User: What surface of the target does this binder cover? The target is a Type VI secretion protein from Enterobacteriaceae, and the binder is a 78-residue miniprotein.

Target sequence: MKIFRPLWEDGAALAPQQFQQQARWDEHIADTVAGMGISHPWGVVNAEFDTAALVLSRLNATRLVVRFQDGTMVDTDLADNLPPVCDLSVANGSEVVEVVVALPLLSASGGNLDNGQDSERPRRWKSERLVVQELAGHESGELAILRNAVTLRLSTQENTAYSVSMKVWQYWRL

Starting binder: GFWVMLVFAAGLDDGDDNVAGVEVSEFIDDEDNPLAKKIRRLARKLRRMARSGDYTAKEARKVVRKIKKAVEKYAAEQ

Co-folded model of the target and the binder:
Amino acid sequence: MKIFRPLWEDGAALAPQQFQQQARWDEHIADTVAGMGISHPWGVVNAEFDTAALVLSRLNATRLVVRFQDGTMVDTDLADNLPPVCDLSVANGSEVVEVVVALPLLSASGGNLDNGQDSERPRRWKSERLVVQELAGHESGELAILRNAVTLRLSTQENTAYSVSMKVWQYWRL
Amino acid sequence: GFWVMLVFAAGLDDGDDNVAGVEVSEFIDDEDNPLAKKIRRLARKLRRMARSGDYTAKEARKVVRKIKKAVEKYAAEQ
């Protein structure tokens, strides 16, 4: 997907494309700088799980801070929600289970926001509206935000529509 | 029962070389079992590597393989 550097000239009309391209250019710079310093500038910064849930065959993340290969940050302490609990019982008969943290692929054609309409592909983002404080003054206002549609999926499921960042290898016997 | 959980970065081709953590259940009632001892030692080693960040991808993959093999052998004995 091509990323362009917007021209911010006096009198320019404001459109969502300008802000979107500026944000993607800034992400590209961050990704490029990270890649100059380390060979794998993606992976797990922090991952915490409720290990008591494992005896119930459930993988429950309580904190995820991960960077995907496309430079996307998922941070469940900040902008993102925790993924739904992953049911491990569907892997019946296996003592080894692999689960991935998955994020729907970003389409260059647009349509990356889940708006409740039926879709044959998973959507990258969900929207939420929040009241946020304007920081110089005392007023607050409503802001629409994006949350990454992060999920936990078995590695044996069909995952071609997803980017993956973390793998949890589990062996257990009850 | 017992469980072992390894957490690491996953590219489709590179999943075992960036370990972020390891958790092992309390199956230590088997304190005299050589495989259980080996698993505990390797888990401690991997935890130290993950905390310090002072390791190569090759080193991490080697320790991960040893843990996986030891866990599989231990399970086969049970």

Reply: It covers the target strand from S165 to R173, pairing with it through backbone hydrogen bonds. Side chains of the binder's first strand reach target W42, F49 and L54, while its third helix lies against target W169 and Y171. All structures and binding effects here are computed predictions, not laboratory measurements. Each variant is compared with the reference, the best design so far.

User: Binder L6 pairs with the backbone of target W169 and rests against that residue. Which way does L6Y shift affinity?

Reply: Downward; predicted affinity drops. No reliable bound arrangement emerges, so the cause is uncertain, but tyrosine may be too bulky beside the tryptophan.

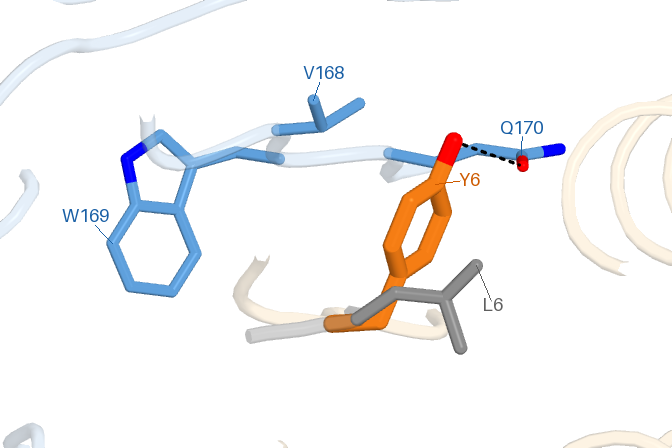
L6Y near target V168, W169 and Q170, with the old side chain gray, the new one orange and target residues blue. Here and below, any dashes link polar atoms that lie close in one sampled model; a bond that most other predictions lack is treated as absent in the text.

User: Binder F2 touches target Y171, W3 touches T51, L54 and W172, and A10 meets S165 and K167. Do F2Y, W3I and A10H together enhance binding?

Reply: No, predicted binding is diminished, and the binder's placement becomes uncertain. None of the mutations can be blamed individually.

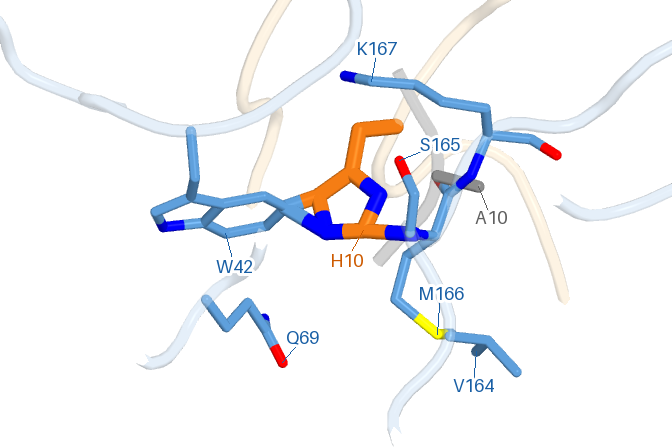
A10H beside target W42, Q69 and V164 to K167.

User: Binder G1 only grazes target R173 and L174. What is the net effect of G1M?

Reply: A net gain in predicted binding, making this the reference. M1 rests against target L174, and binder A10 gains a backbone hydrogen bond with target M166. Methionine probably helps by offering a nonpolar surface that glycine lacks.

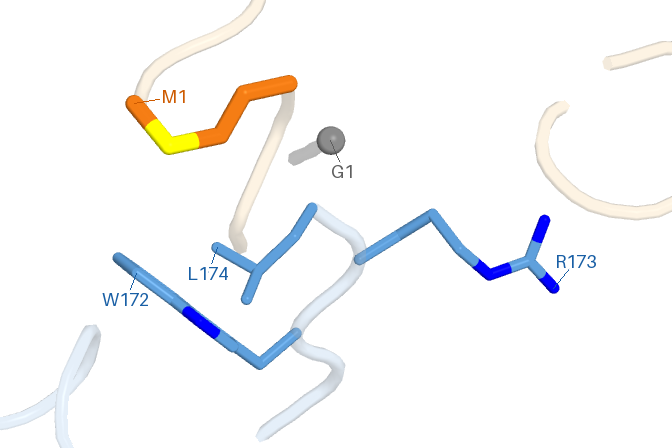
G1M beside target W172, R173 and L174.

User: Binder A10 now bonds to the backbone of target S165 and M166 and touches K167. How does A10P alter recognition?

Reply: Modelled recognition worsens sharply, leaving no dependable complex. Proline lacks an amide hydrogen and restricts the backbone, which could disrupt the pairing here.

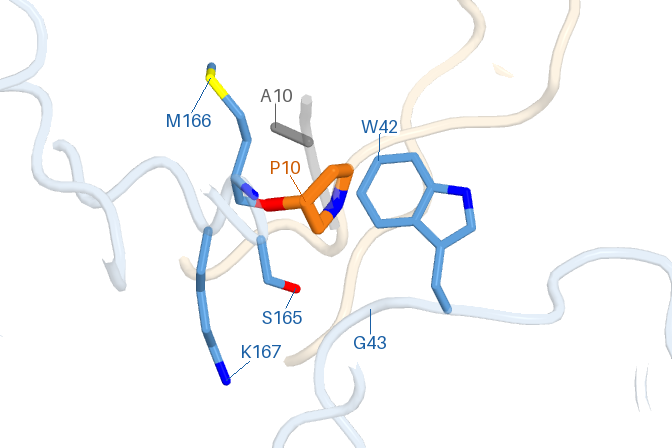
A10P near target W42, G43 and S165 to K167.

User: Binder V71, in the third helix, sits against target W169 and Y171. Where does V71F send affinity?

Reply: Steeply downward in the prediction, with no convincing docking. A phenyl ring may not fit the space valine occupies against these aromatics.

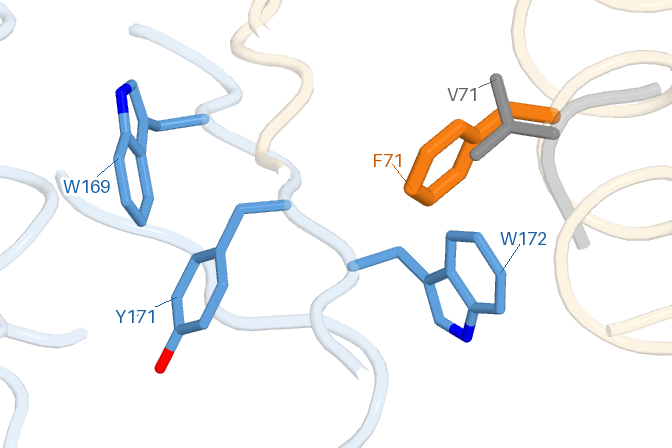
V71F near target W169, Y171 and W172.

User: Binder F2 contacts target Y171 and R173, A10 pairs with S165 and M166, and E23, in the second strand, skims N46 and A47. Is binding enhanced by F2E, A10I and E23L?

Reply: No, it is predicted to be greatly diminished, and the binder finds no clear position. Branched isoleucine might crowd the end of the pairing, but this variant does not isolate it.

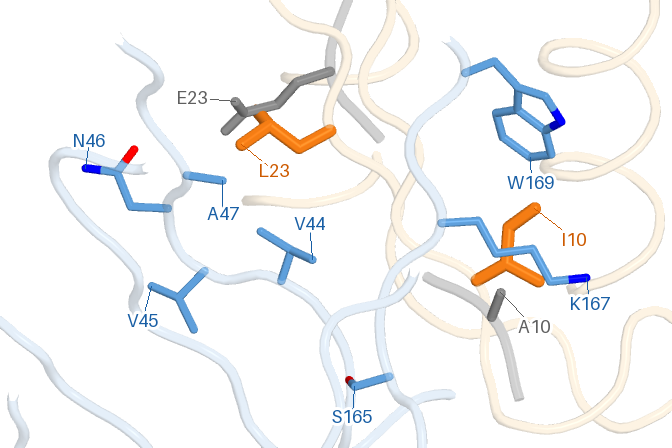
A10I and E23L with target V44 to A47, S165, K167 and W169.

User: Binder L6 lies against target W169, A9 against G43, and E23 just reaches N46 and A47. What is the net effect of L6R, A9E and E23V?

Reply: A large net loss in computed binding, without a trustworthy complex. Placing charges at nonpolar contact sites could be costly, though each mutation's share is unknown.

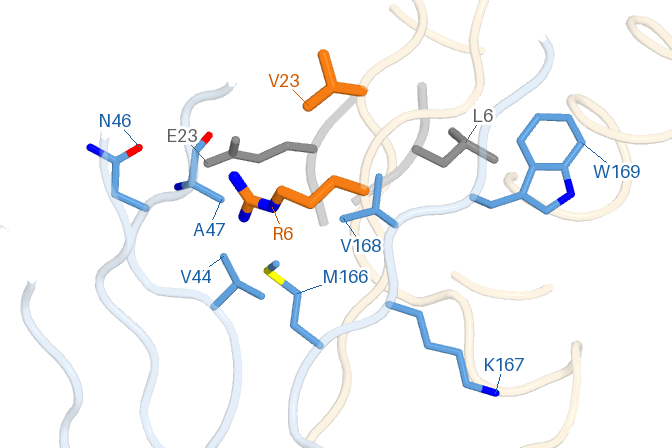
L6R and E23V, laid onto the earlier design's pose, near target V44, N46, A47 and M166 to W169.

User: Binder K68, in the third helix, forms a salt bridge with target E98 and leans on W169. How does K68L alter recognition?

Reply: Predicted recognition worsens. L68 touches target Q170 instead, binder L6 and V71 lose their packing against target W169, and binder V7 loses target F49. Lysine seems to suit this spot by combining a charged tip with a long stem that can lie along the ring.

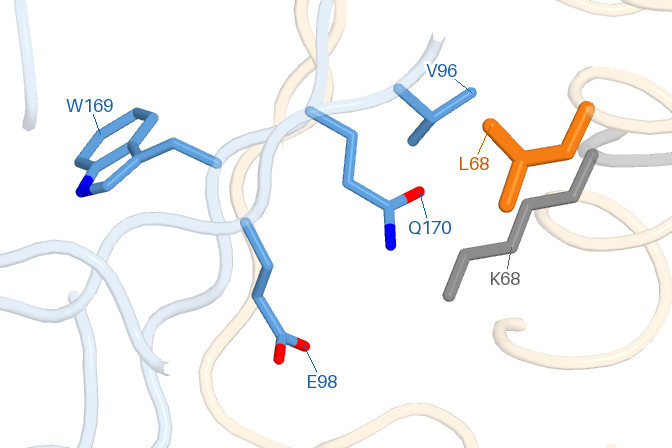
K68L among target V96, E98, W169 and Q170.

User: Back at binder A10, which meets target S165, M166 and K167, which way does A10D move affinity?

Reply: Far downward, by prediction, and no binding mode is well defined. Aspartate may be hard to accommodate so close to the paired backbones, despite the nearby target lysine.

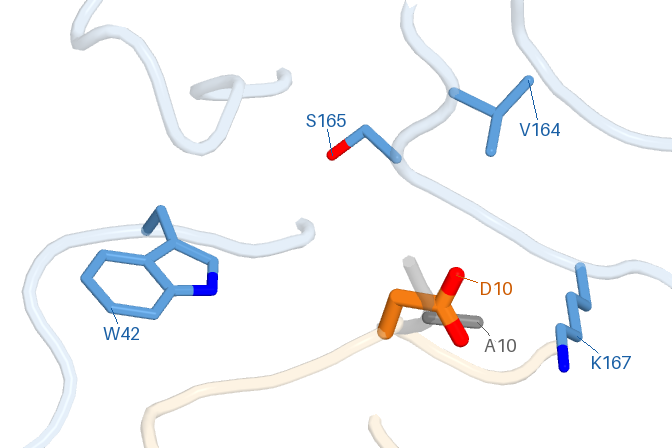
A10D beside target W42, V164, S165 and K167.

User: Binder E23 makes only glancing contact with target N46 and A47. Does E23D enhance binding?

Reply: No, modelled binding is greatly diminished, with no reliable placement. The contacts do not explain why this conservative mutation costs so much.

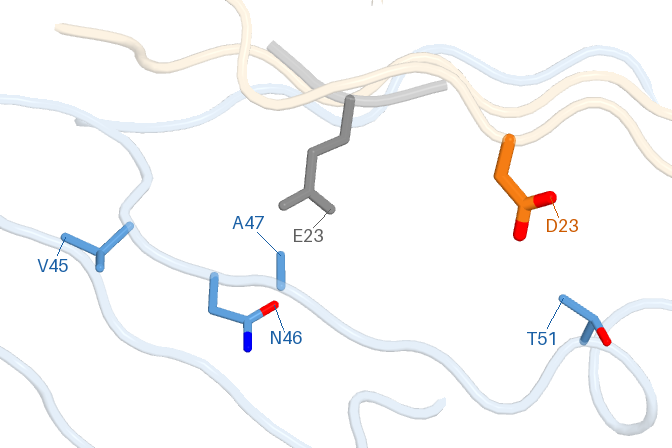
E23D, laid onto the earlier design's pose, near target V45, N46, A47 and T51.

User: What is the net effect of V71T, where the binder's valine meets target W169 and Y171?

Reply: Essentially no net effect is predicted, so the reference keeps valine. T71 retains those contacts, and binder M5 picks up target T51. Threonine resembles valine in shape, so the contrast with phenylalanine suggests that size matters more here than strict hydrophobicity.

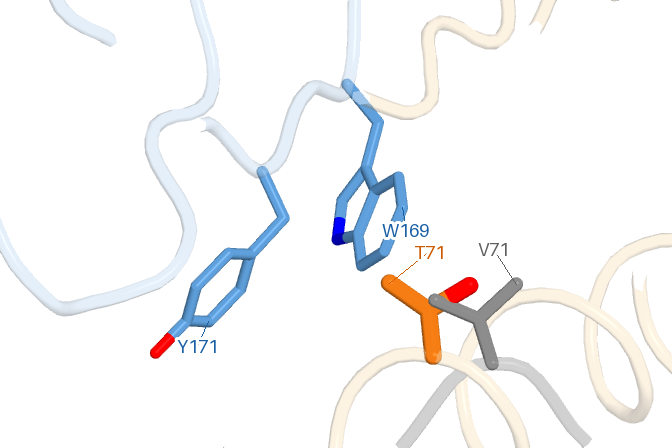
V71T beside target W169 and Y171.

User: Binder A9 ends the first strand and touches target G43. How does A9P alter recognition?

Reply: Predicted recognition improves greatly, and this variant becomes the reference. P9 contacts target G43 and V44, while binder F8 gains target W169 and binder A10 gains target V164. Proline may fill the space better and hold the strand's end in a suitable shape.

That apparently outweighs some costs: binder A10 loses its hydrogen bond with target M166, binder D14 loses a salt bridge with target K167, and binder D13 approaches the like-charged target E98.

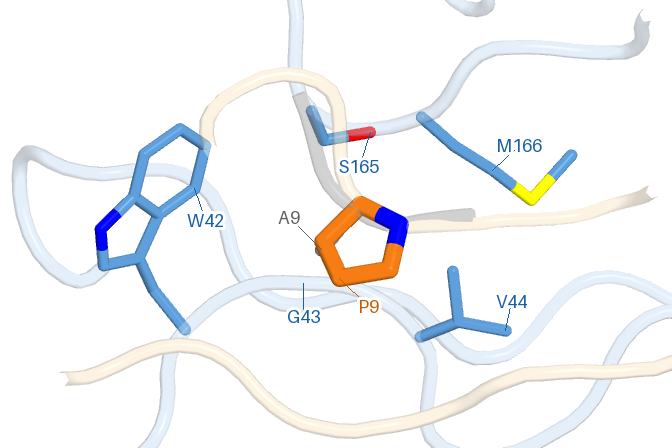
A9P near target W42, G43, V44, S165 and M166.

User: Binder M1 touches target L174, A10 contacts V164 and K167 and bonds to S165, and the loop residue A20 pairs with the backbone of W42 and V44. Which way do M1G, A10P and A20F shift affinity?

Reply: Downward; affinity is expected to drop. G1 hardly reaches target R173 and L174. P10 lies against target W42 and V164 to M166 but lacks the S165 hydrogen bond. F20 contacts target G43, V44 and V45, keeping the backbone bond only to V44, and binder E72 loses target W169. The lost interactions may outweigh the added packing, but the mutations' effects cannot be separated here.

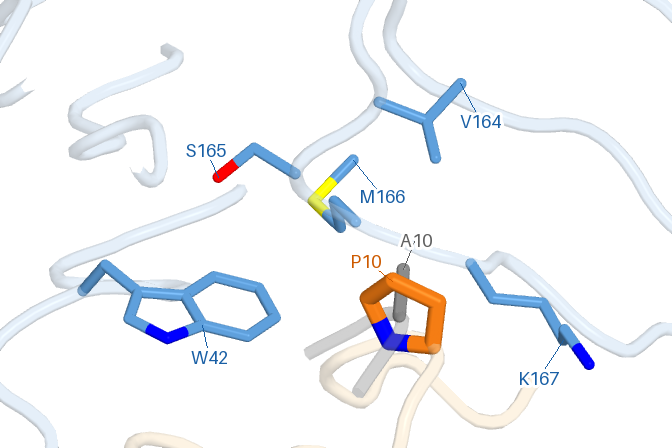
A10P beside target W42 and V164 to K167.

User: Binder F2 rests on target Y171 and R173, W3 on T51, L54 and W172, and A20 bonds to W42 and V44. Is binding enhanced by F2K, W3M and A20F?

Reply: Yes, predicted binding is enhanced, and all three mutations enter the reference. K2 keeps the backbone bond with target R173 without the packing, and M3 still touches target T51 and W172. F20 spreads across target H40 to V45 while retaining its backbone bonds. Binder M5 trades target L54 for Q170, binder Q78 gains target R173, and binder M1 leaves target L174. The ring's broad coverage of the target loop is a plausible source of the gain, though no variant tests A20F alone.

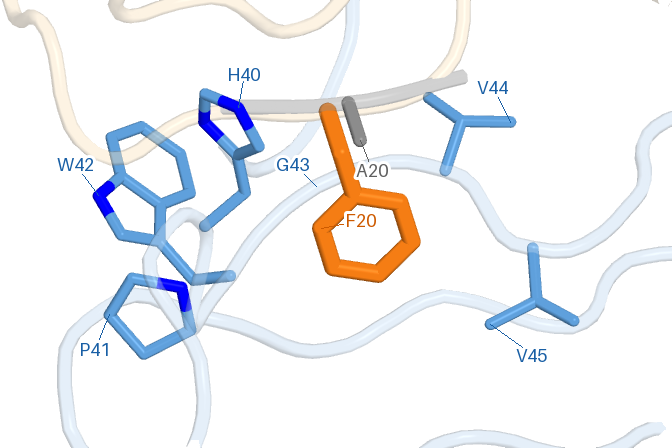
A20F beside target H40 to V45.

User: Binder F8 pairs with the backbone of target K167 and lies against K167 and W169. What is the net effect of F8N?

Reply: A large net loss in predicted binding, with no credible bound structure. Small, polar asparagine probably cannot replace the ring's contact with the lysine stem and the tryptophan.

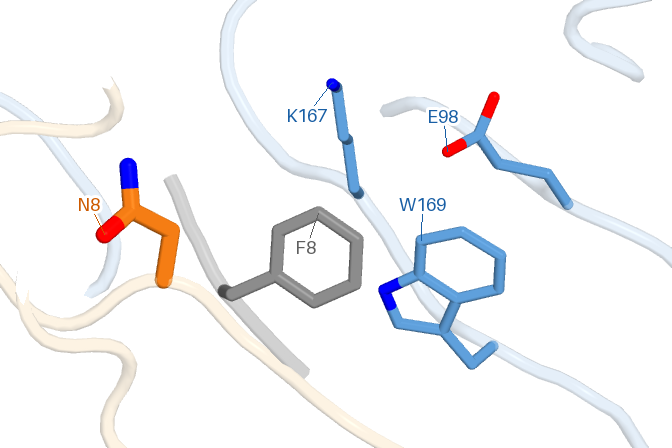
F8N near target E98, K167 and W169.

User: Which design is best overall, and what does this target want from a binder?

Reply: The best carries G1M, F2K, W3M, A9P and A20F. Its predicted binding is far better than the starting binder's, and its interface is modelled with confidence.

Final binder: MKMVMLVFPAGLDDGDDNVFGVEVSEFIDDEDNPLAKKIRRLARKLRRMARSGDYTAKEARKVVRKIKKAVEKYAAEQ

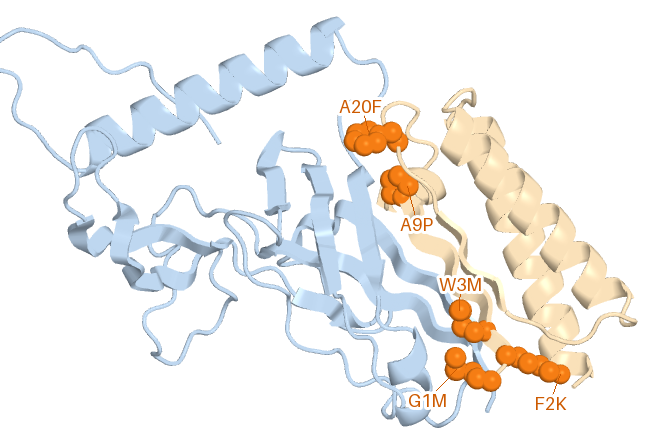
The whole final complex, with the target pale blue, the binder pale orange and side chains that differ from the start as orange spheres.

The predictions favor backbone pairing from binder positions 2, 4, 6, 8 and 10 to the target strand between R173 and S165. Along that stretch they favor leucine at 6 and phenylalanine at 8 against target W169, proline at 9 against target G43 and V44, and a small alanine at 10. Methionine is preferred to glycine at 1. Positions 2 and 3 need not be aromatic, at least when binder F20 covers the target loop around W42.

In the binder's third helix, the predictions favor lysine at 68 and a compact branched residue, valine or threonine, at 71, both against target W169. They disfavor tyrosine at 6, asparagine at 8, proline or aspartate at 10, leucine at 68 and phenylalanine at 71. Charges at 6 and 9 are suspect, though seen only in combination, and E23 is best retained even though its contacts do not show why.